The target is a nucleotidyltransferase domain-containing protein from Bacteroidia.

Target sequence: MNRQHINDLDNEIVKRLKPLKPLRIILFGSYAYGTPTDNSDIDICIVMEKVKSKIEEKRKARKLLKGLPIAKDILIPSKSEYDFYKDEFGSVYMDIDKKGKLLWSNT

Starting minibinder sequence: SREEREERELQAASIAELEAQLLDLIRAGEFSSSRAQEVFDELMDRMSPEERRRFGREVAAEFRAHKVPGQREQDEMVEFLQRAR

Structure prediction before any mutation:
């Protein structure tokens, strides 16, 4: 996990997502990994203890983030899903775990 | 701003207009796009459980008719709509 400098936008993202009670908030994709362009999306992975409906949790997250100039690609894995796939070669979760920008962790 | 104009357009549209917009995006293979997500969210804010279940049948029919990739995401959306209470 890459713990880079936390900026004002990063802090705002964390503040807004706290009502979901996430275990971790991690940025991924081109913005987090390297050379963002003017139109680069900021992709967000929100690790949750349990997820009954990914659609509903994603809707909640989009509402909480409304008005921010950020990405629309939101992943909301359960902890068990994240932990299972983070070691799978080629999975998006392996990239997130190794190269993602960790914004916040419950632990 | 463009985001403010798009938000006003979403709020001004009727449920029927938003349904048509989402079905058009499904037909174009764009049901996972940011626009489709915004239209979907506005519909869910306005629709009763009964309207969601009816709409779920329409969405299921569109997915079958157009053979759009992403079967898992399609099934999840249809199930979500049809299980509305």
């Amino acid at each position: 996990m890459n713990r880079q400098h936390i900026n004002d936008l990063d802090n705002e993202i964390v503040k807004r997502l706290k009502p979901l009670k996430p275990l971790r908030i991690i940025l991924f994709g081109s913005y987090a990994y390297g050379t963002p362009t003017d139109n680069s999306d900021i992709d967000i992975c929100i690790v949750m203890e349990k997820v009954k409906s990914k659609i509903e949790e994603k809707r909640k997250a989009r509402k909480l983030l409304k008005g921010l100039p950020i990405a629309k690609d939101i992943l909301i894995p359960s902890k068990s899903e994240y932990d299972f796939y983070k070691d799978e070669f080629g999975s998006v979760y392996m990239d997130i775990d190794k190269k993602g920008k960790l914004l916040w962790s419950n632990t | 701003s463009r985001e403010e104009r798009e938000e006003r357009e979403l709020q001004a549209a009727s449920i029927a207009e938003l349904e048509a917009q989402l079905l058009d995006l499904i037909r174009a293979g764009e049901f996972s796009s940011s626009r489709a997500q915004e239209v979907f969210d506005e519909l869910m804010d306005r629709m009763s459980p009964e309207e969601r279940r009816r709409f779920g049948r329409e969405v299921a029919a569109e997915f079958r008719a157009h053979k759009v990739p992403g079967q898992r995401e399609q099934d999840e959306m249809v199930e979500f709509l049809q299980r509305a209470r």

Nothing here was measured: every structure and every effect on binding is a computed prediction.

## Variant 1: Q37D/F80A

In the starting binder, Gln37 on helix 3 rested against the target's Arg62, and Phe80 on helix 5 against its Ile55 and Glu56. The Q37D/F80A variant lost predicted affinity.

No reliable bound arrangement emerged. Aspartate looks like a natural partner for arginine, but any benefit may have been outweighed by trading a large ring for a methyl group. The starting design remained the parent, the best design so far.

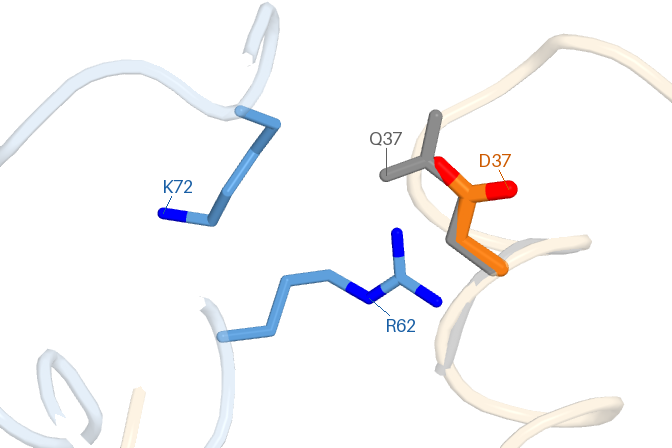
Q37D overlaid on the parent's pose near target Arg62 and Lys72, with the old side chain gray, the new one orange and target residues blue. Dashes in these pictures mark polar contacts in a single prediction; only those that persist from model to model count as bonds in the text.

## Variant 2: M44I

Met44, on the binder's helix 3, lay against target Arg59. In the prediction, M44I left the binder holding the target less tightly.

The variant could not be placed with confidence and was dropped. Both residues are hydrophobic, so shape probably mattered: flexible methionine can follow an arginine's carbon chain, while isoleucine is shorter and branches near the backbone.

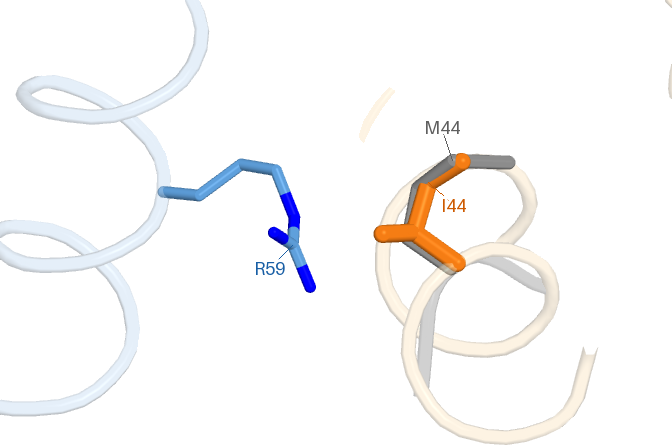
M44I overlaid on the parent's pose beside target Arg59.

## Variant 3: E7K/D41Y

The binder's Glu7, on helix 1, formed a salt bridge with target Lys66, while its Asp41, on helix 3, bridged target Arg59 and Arg62. For predicted binding, E7K/D41Y was detrimental.

The complex became uncertain, and the parent stayed. Removing two acids and adding a lysine probably suited this positively charged surface poorly, though the replacements' effects cannot be separated.

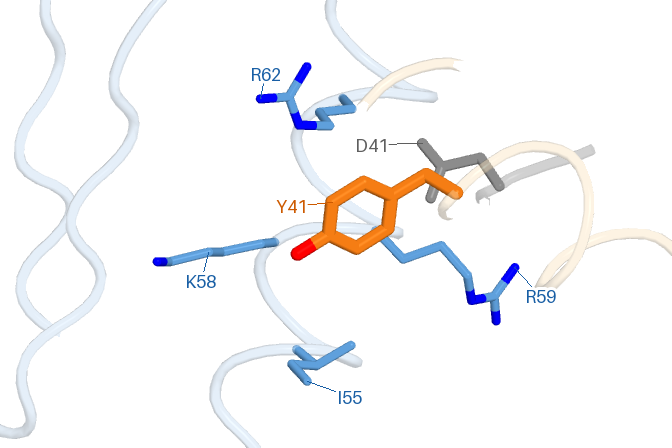
The binder's D41Y with target Ile55, Lys58, Arg59 and Arg62.

## Variant 4: M47F/F80Y

Met47 sat in a binder loop without lasting target contact, while Phe80 leaned on target Ile55 and Glu56. The M47F/F80Y variant gained predicted affinity and became the parent.

Tyr80 kept the ring's packing, extended it to target Arg59, and hydrogen-bonded to both Glu56 and Arg59. Phe47 found no steady partner. A hydroxyl suits a spot where a hydrophobic patch borders charged residues, making Tyr80 the likelier contributor, although it was not tested alone.

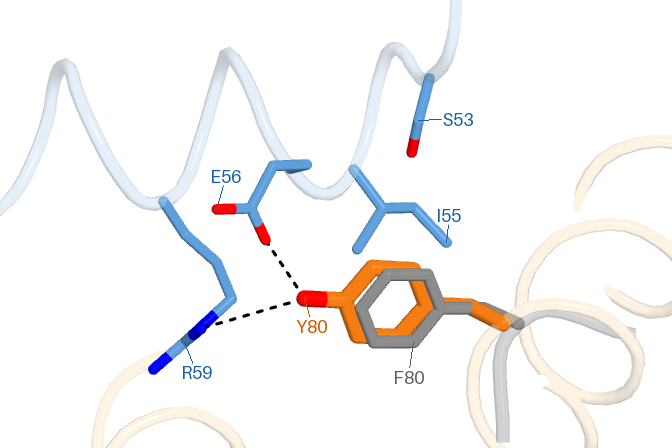
F80Y with target Ser53, Ile55, Glu56 and Arg59.

## Variant 5: E7D/E76K

The binder's Glu7 paired with target Lys66, and Glu76 on helix 5 just grazed target Ile55. E7D/E76K was predicted to leave the binder attached far less tightly.

No dependable pose was found, and neither replacement was kept. Aspartate preserves the charge but shortens the reach, while Lys76 brings positive charge toward an already basic surface. Either could have hurt.

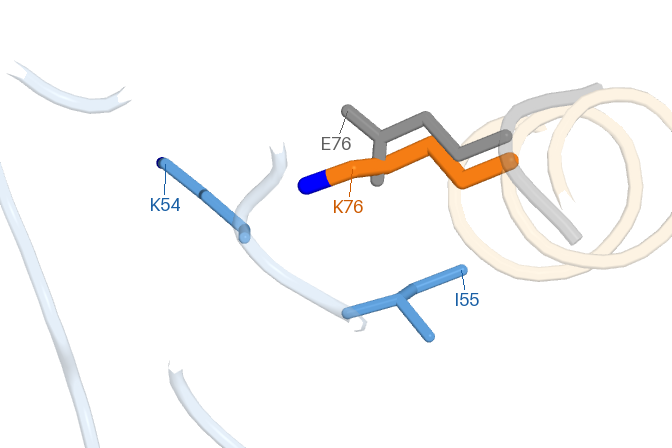
E76K overlaid on the parent's pose near target Lys54 and Ile55.

## Variant 6: E3Q/M77L

Glu3 on the binder's helix 1 had no stable contact, and Met77 on helix 5 only brushed target Ile55. As far as modelled binding went, E3Q/M77L was beneficial, and both replacements were carried forward.

Leu77 settled against Ile55, Gln3 lightly touched target Leu68, and the binder's Gln37 gained a hydrogen bond to target Arg62. A snugger hydrophobic fit at Ile55 is a plausible reason, but Gln3 may share the credit.

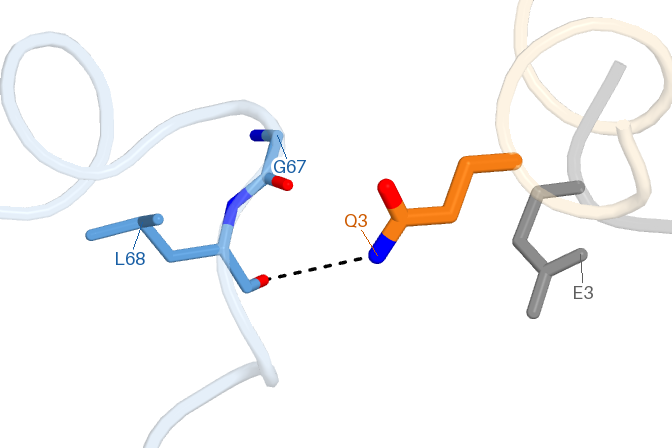
E3Q with target Gly67 and Leu68.

## Variant 7: Q3N/F40Y

The binder's Gln3 skimmed target Leu68, while Phe40 on helix 3 sat against target Ile55 and Arg59. The Q3N/F40Y variant lost a great deal of predicted affinity and was discarded.

It had no convincing bound pose. Unlike position 80, position 40 may offer a hydroxyl neither room nor a partner, although shortening Gln3 could also have contributed.

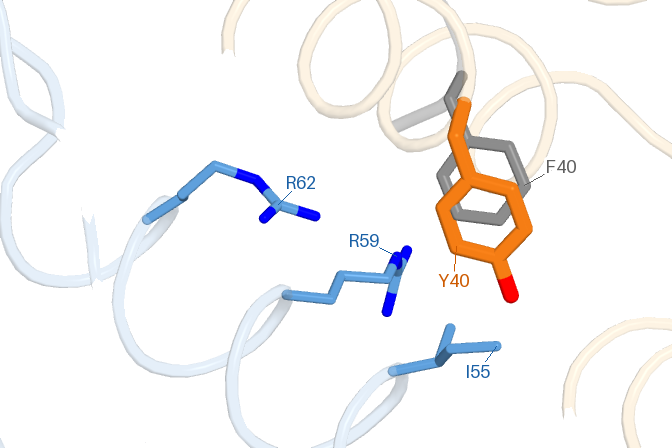
F40Y with target Ile55, Arg59 and Arg62.

## Variant 8: Q3M/Y80A

Gln3 had only its light touch on target Leu68, whereas the binder's Tyr80 packed against target Ile55 and Glu56 and hydrogen-bonded to Glu56 and Arg59. Q3M/Y80A left the binder with a far weaker predicted grip.

Its placement was unreliable, and the parent stood. Alanine can supply neither the ring's packing nor its hydrogen bonds, so Y80A is the stronger suspect.

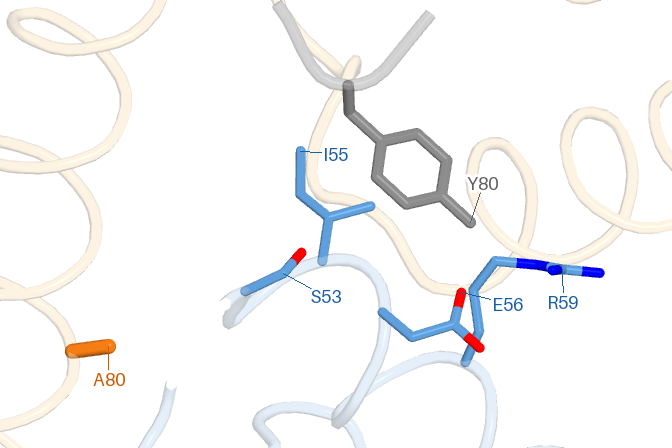
Y80A overlaid on the parent's pose with target Ser53, Ile55, Glu56 and Arg59.

## Variant 9: Q3T/D45W

Asp45 on the binder's helix 3 made salt bridges to target Arg59 and Lys63, and Gln3 grazed target Leu68. For computed binding, Q3T/D45W was highly detrimental and was not kept.

No trustworthy complex formed. Tryptophan removes the charge behind both bridges and adds considerable bulk, which probably mattered more than the change at position 3.

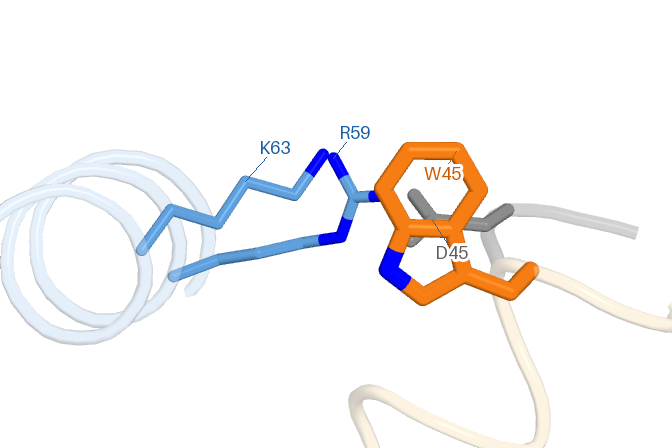
D45W with target Arg59 and Lys63.

## Variant 10: E7M/F40L

The binder's Glu7 was paired with target Lys66, and its Phe40 with target Ile55 and Arg59. The E7M/F40L variant's predicted affinity fell sharply, leaving the parent in place.

The new contacts could not be established. Methionine cannot form a salt bridge, and leucine lacks phenylalanine's broad, flat face. Together with variant 7, this hints that position 40 is selective, though neither variant isolated it.

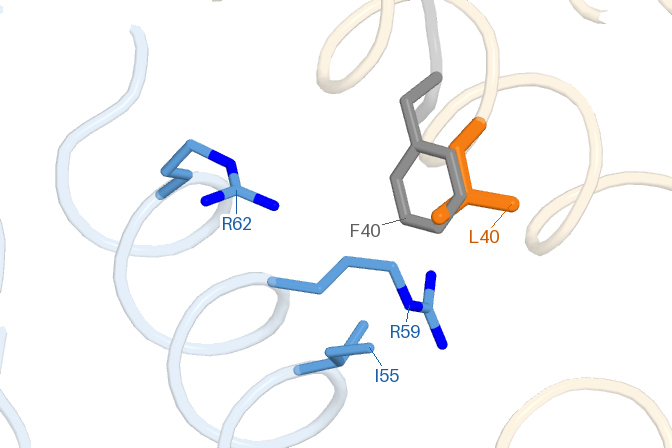
F40L with target Ile55, Arg59 and Arg62.

## Variant 11: D45G/Y80E

The binder's Asp45 bridged target Arg59 and Lys63, while its Tyr80 engaged target Ile55, Glu56 and Arg59. With D45G/Y80E, the binder was expected to bind far less tightly.

It adopted no clear pose and was set aside. Glycine removes the bridges and can loosen a helix, while Glu80 trades a ring for negative charge near target Glu56. Both may have been costly.

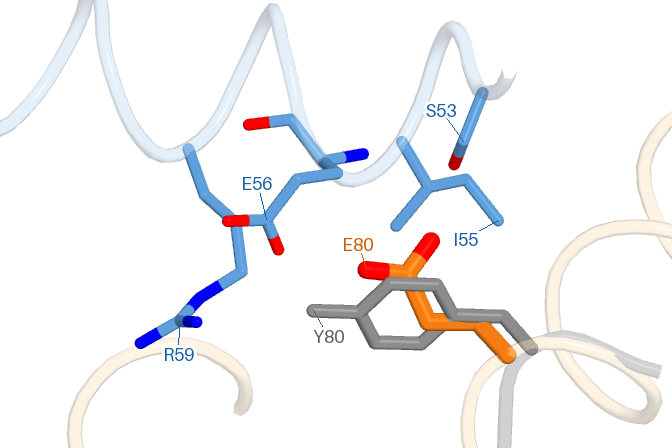
Y80E overlaid on the parent's pose with target Ser53, Ile55, Glu56 and Arg59.

## Variant 12: E4I/A84P

Neither Glu4 on helix 1 nor Ala84 in the binder's terminal loop consistently touched the target. For predicted binding, E4I/A84P was beneficial, and it became the parent.

Ile4 and Pro84 made no steady contacts in this variant either, so the contacts do not explain the gain.

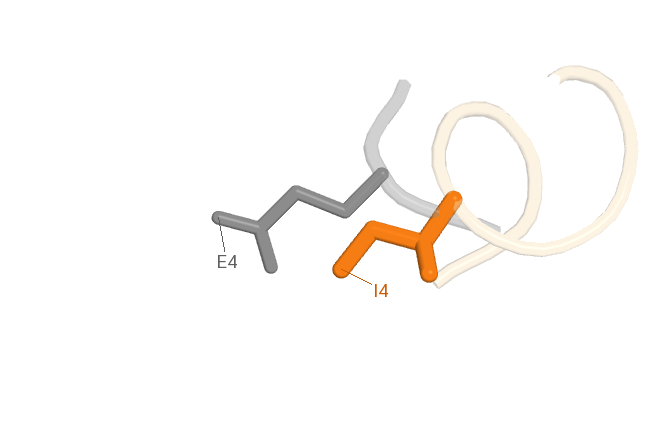
E4I, with no target residue close enough to draw.

## Variant 13: E6F

Glu6 on the binder's helix 1 had no regular target partner. The E6F variant gained predicted affinity and was carried forward.

Phe6 made no lasting contact itself, but the binder's Gln3 now packed against target Pro69, Ile70 and Ala71, while its Glu7 lost the bridge to target Lys66. The effect seems indirect, perhaps through how helix 1 sat against this target loop. That salt bridge was apparently dispensable here.

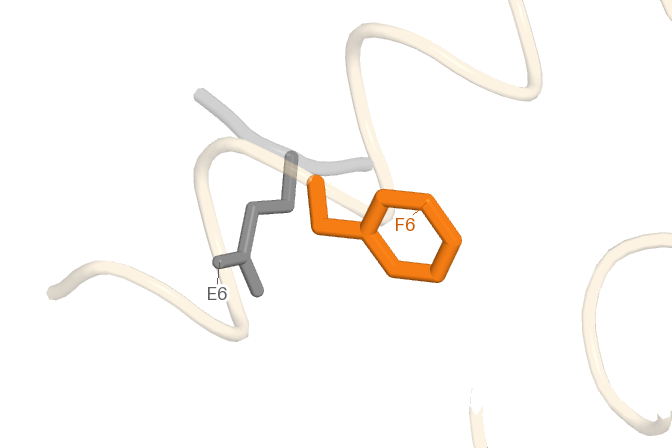
E6F, with the old binder overlaid on the new pose and no target residue near enough to draw.

## Variant 14: L25F/R54E

The binder's Leu25 on helix 2 and Arg54 on helix 4 both lacked steady target contacts. L25F/R54E was predicted to leave binding about as tight as before, so the parent stayed.

Neither new residue engaged the target. The binder's Glu7 lost a hydrogen bond to the backbone of target Gly67, at no evident net cost.

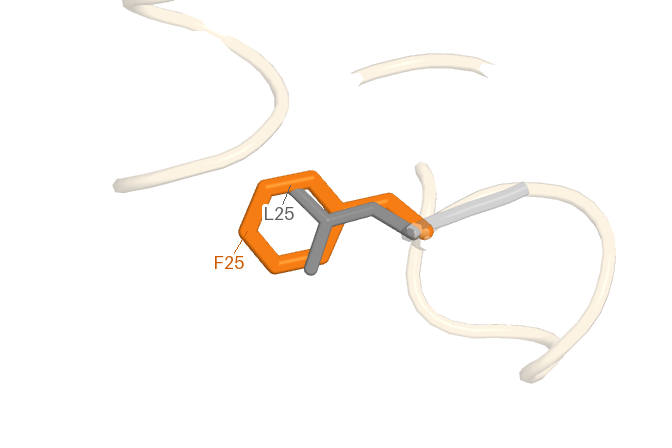
L25F, with no target residue within drawing range.

## Variant 15: A61R

Ala61 on the binder's helix 4 made no persistent contact with the target. As far as modelled binding went, A61R was neutral and was not adopted.

Arg61 made none either. Positive charge was probably tolerated here because it stayed clear of the target's basic residues.

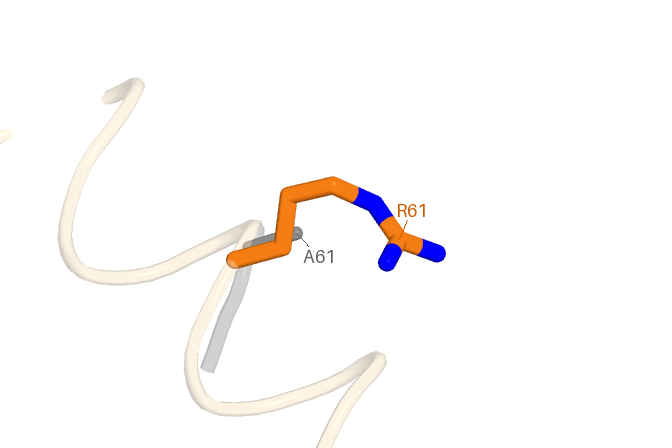
A61R, with no target residue near enough to show.

## Variant 16: R2A/Q11M

On the binder's helix 1, Arg2 hydrogen-bonded to target Asn39, and Gln11 brushed target Lys66. The R2A/Q11M variant roughly kept its predicted affinity, and the parent was retained.

Both contacts disappeared, suggesting that they contributed little. Polar contacts at an interface's edge are often worth little because water can take their place.

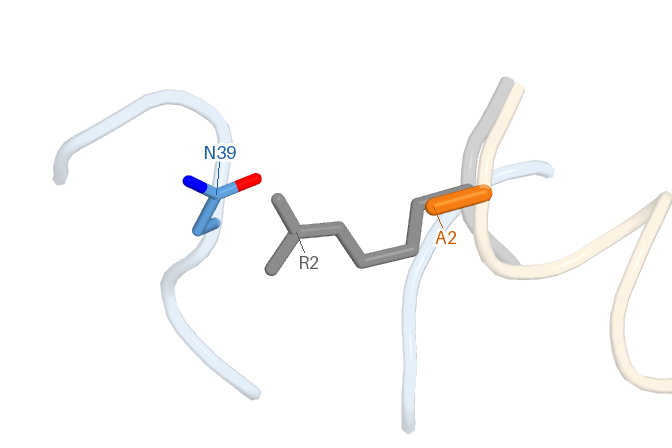
R2A with target Asn39.

## Variant 17: Q37V

The binder's Gln37 both lay against target Arg62 and hydrogen-bonded to it. In the prediction, Q37V left the binder holding on far less tightly, and it was rejected.

Val37 still touched Arg62, but the hydrogen bond vanished, the binder shifted, and its Gln3 came away from target Pro69, Ile70 and Ala71. The glutamine's amide probably helped set the whole pose, although valine's poor fit in helices may also have mattered.

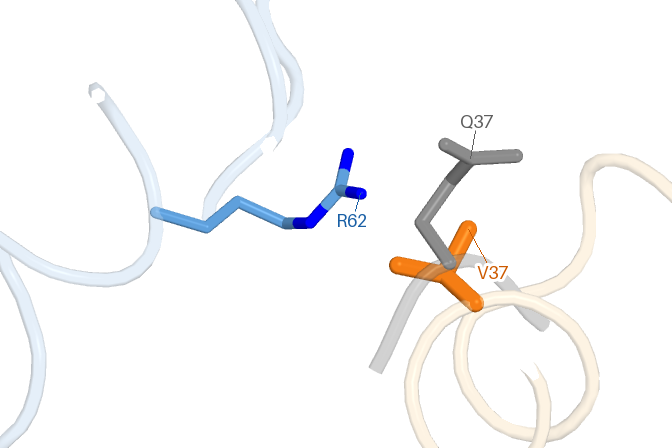
Q37V with target Arg62.

## Variant 18: R54E/K67G

The binder's Arg54 on helix 4 and Lys67 in a loop had no stable target partners. For computed binding, R54E/K67G was strongly detrimental and was dropped.

The new residues had none either, yet the pose moved and Gln3 lost its packing on target Pro69, Ile70 and Ala71. Since R54E was tolerated in variant 14, extra loop flexibility from glycine is the likelier cause, though unproven.

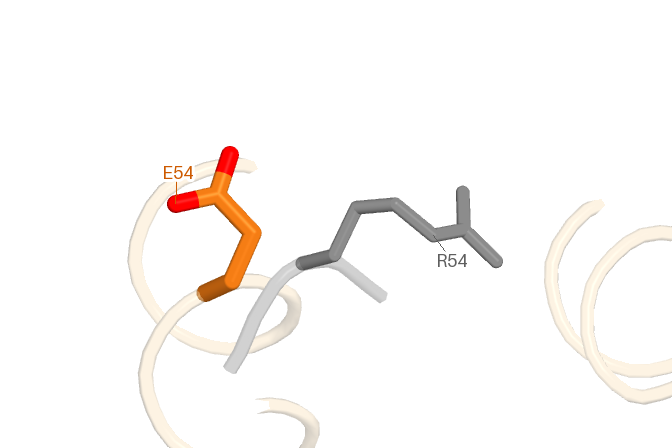
The binder's R54E, with no target residue close enough to draw.

## Variant 19: Q11E/L77I

The binder's Gln11 lightly touched target Lys66, and its Leu77 packed against target Ile55. The Q11E/L77I variant kept about the same predicted affinity and did not displace the parent.

Glu11 gained a salt bridge to Lys66, while Ile77 only grazed Ile55. A better charge match and poorer packing may have cancelled, or both may have been minor.

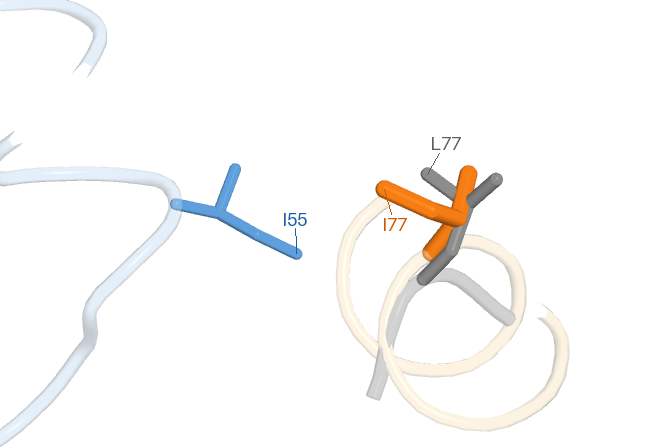
L77I with target Ile55.

## What this target wants

The best design was variant 13, carrying E3Q/E4I/E6F/M47F/M77L/F80Y/A84P. It had a confidently modelled interface and was predicted to bind far better than the start.

Final sequence: SRQIRFERELQAASIAELEAQLLDLIRAGEFSSSRAQEVFDELMDRFSPEERRRFGREVAAEFRAHKVPGQREQDELVEYLQRPR

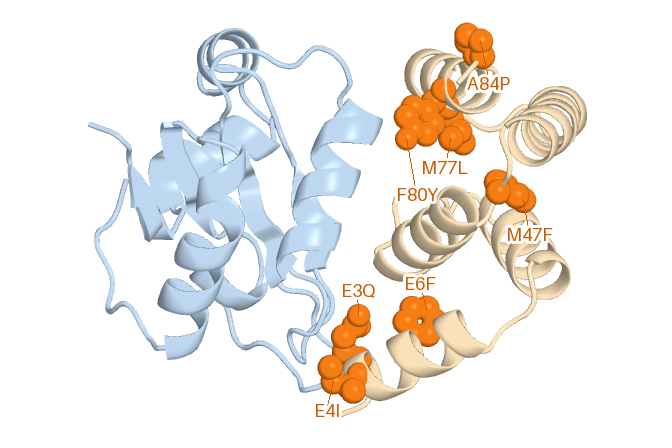
The final complex, with the target pale blue, the binder pale orange and side chains that differ from the start as orange spheres.

The predictions favor a binder whose helix 3 meets the target's basic helix with acids: Asp41 for target Arg59 and Arg62, and Asp45 for target Arg59 and Lys63. Alongside them, they favor a hydrogen-bonding glutamine at 37 for Arg62 and a flexible methionine at 44 for Arg59, both supported by single replacements. Around target Ile55, they favor the binder's Phe40, Leu77 and Tyr80, with the tyrosine also bonding to target Glu56 and Arg59.

Helix 1 supplied a second patch in the final model. Its Gln3 packed against target residues 69 to 71, Ile4 against target Gly67 and Pro69, and Glu7 reached the target's Gly67 backbone and Lys72. On helix 3, Ser34 added a hydrogen bond to the target's own Asp41.

The predictions argue against side chains that branch near the backbone at binder positions 37 and 44. Less certainly, since these replacements came in pairs, they also argue against removing the helix 3 acids, altering Phe40, losing the ring at 80, or putting glycine at binder position 67.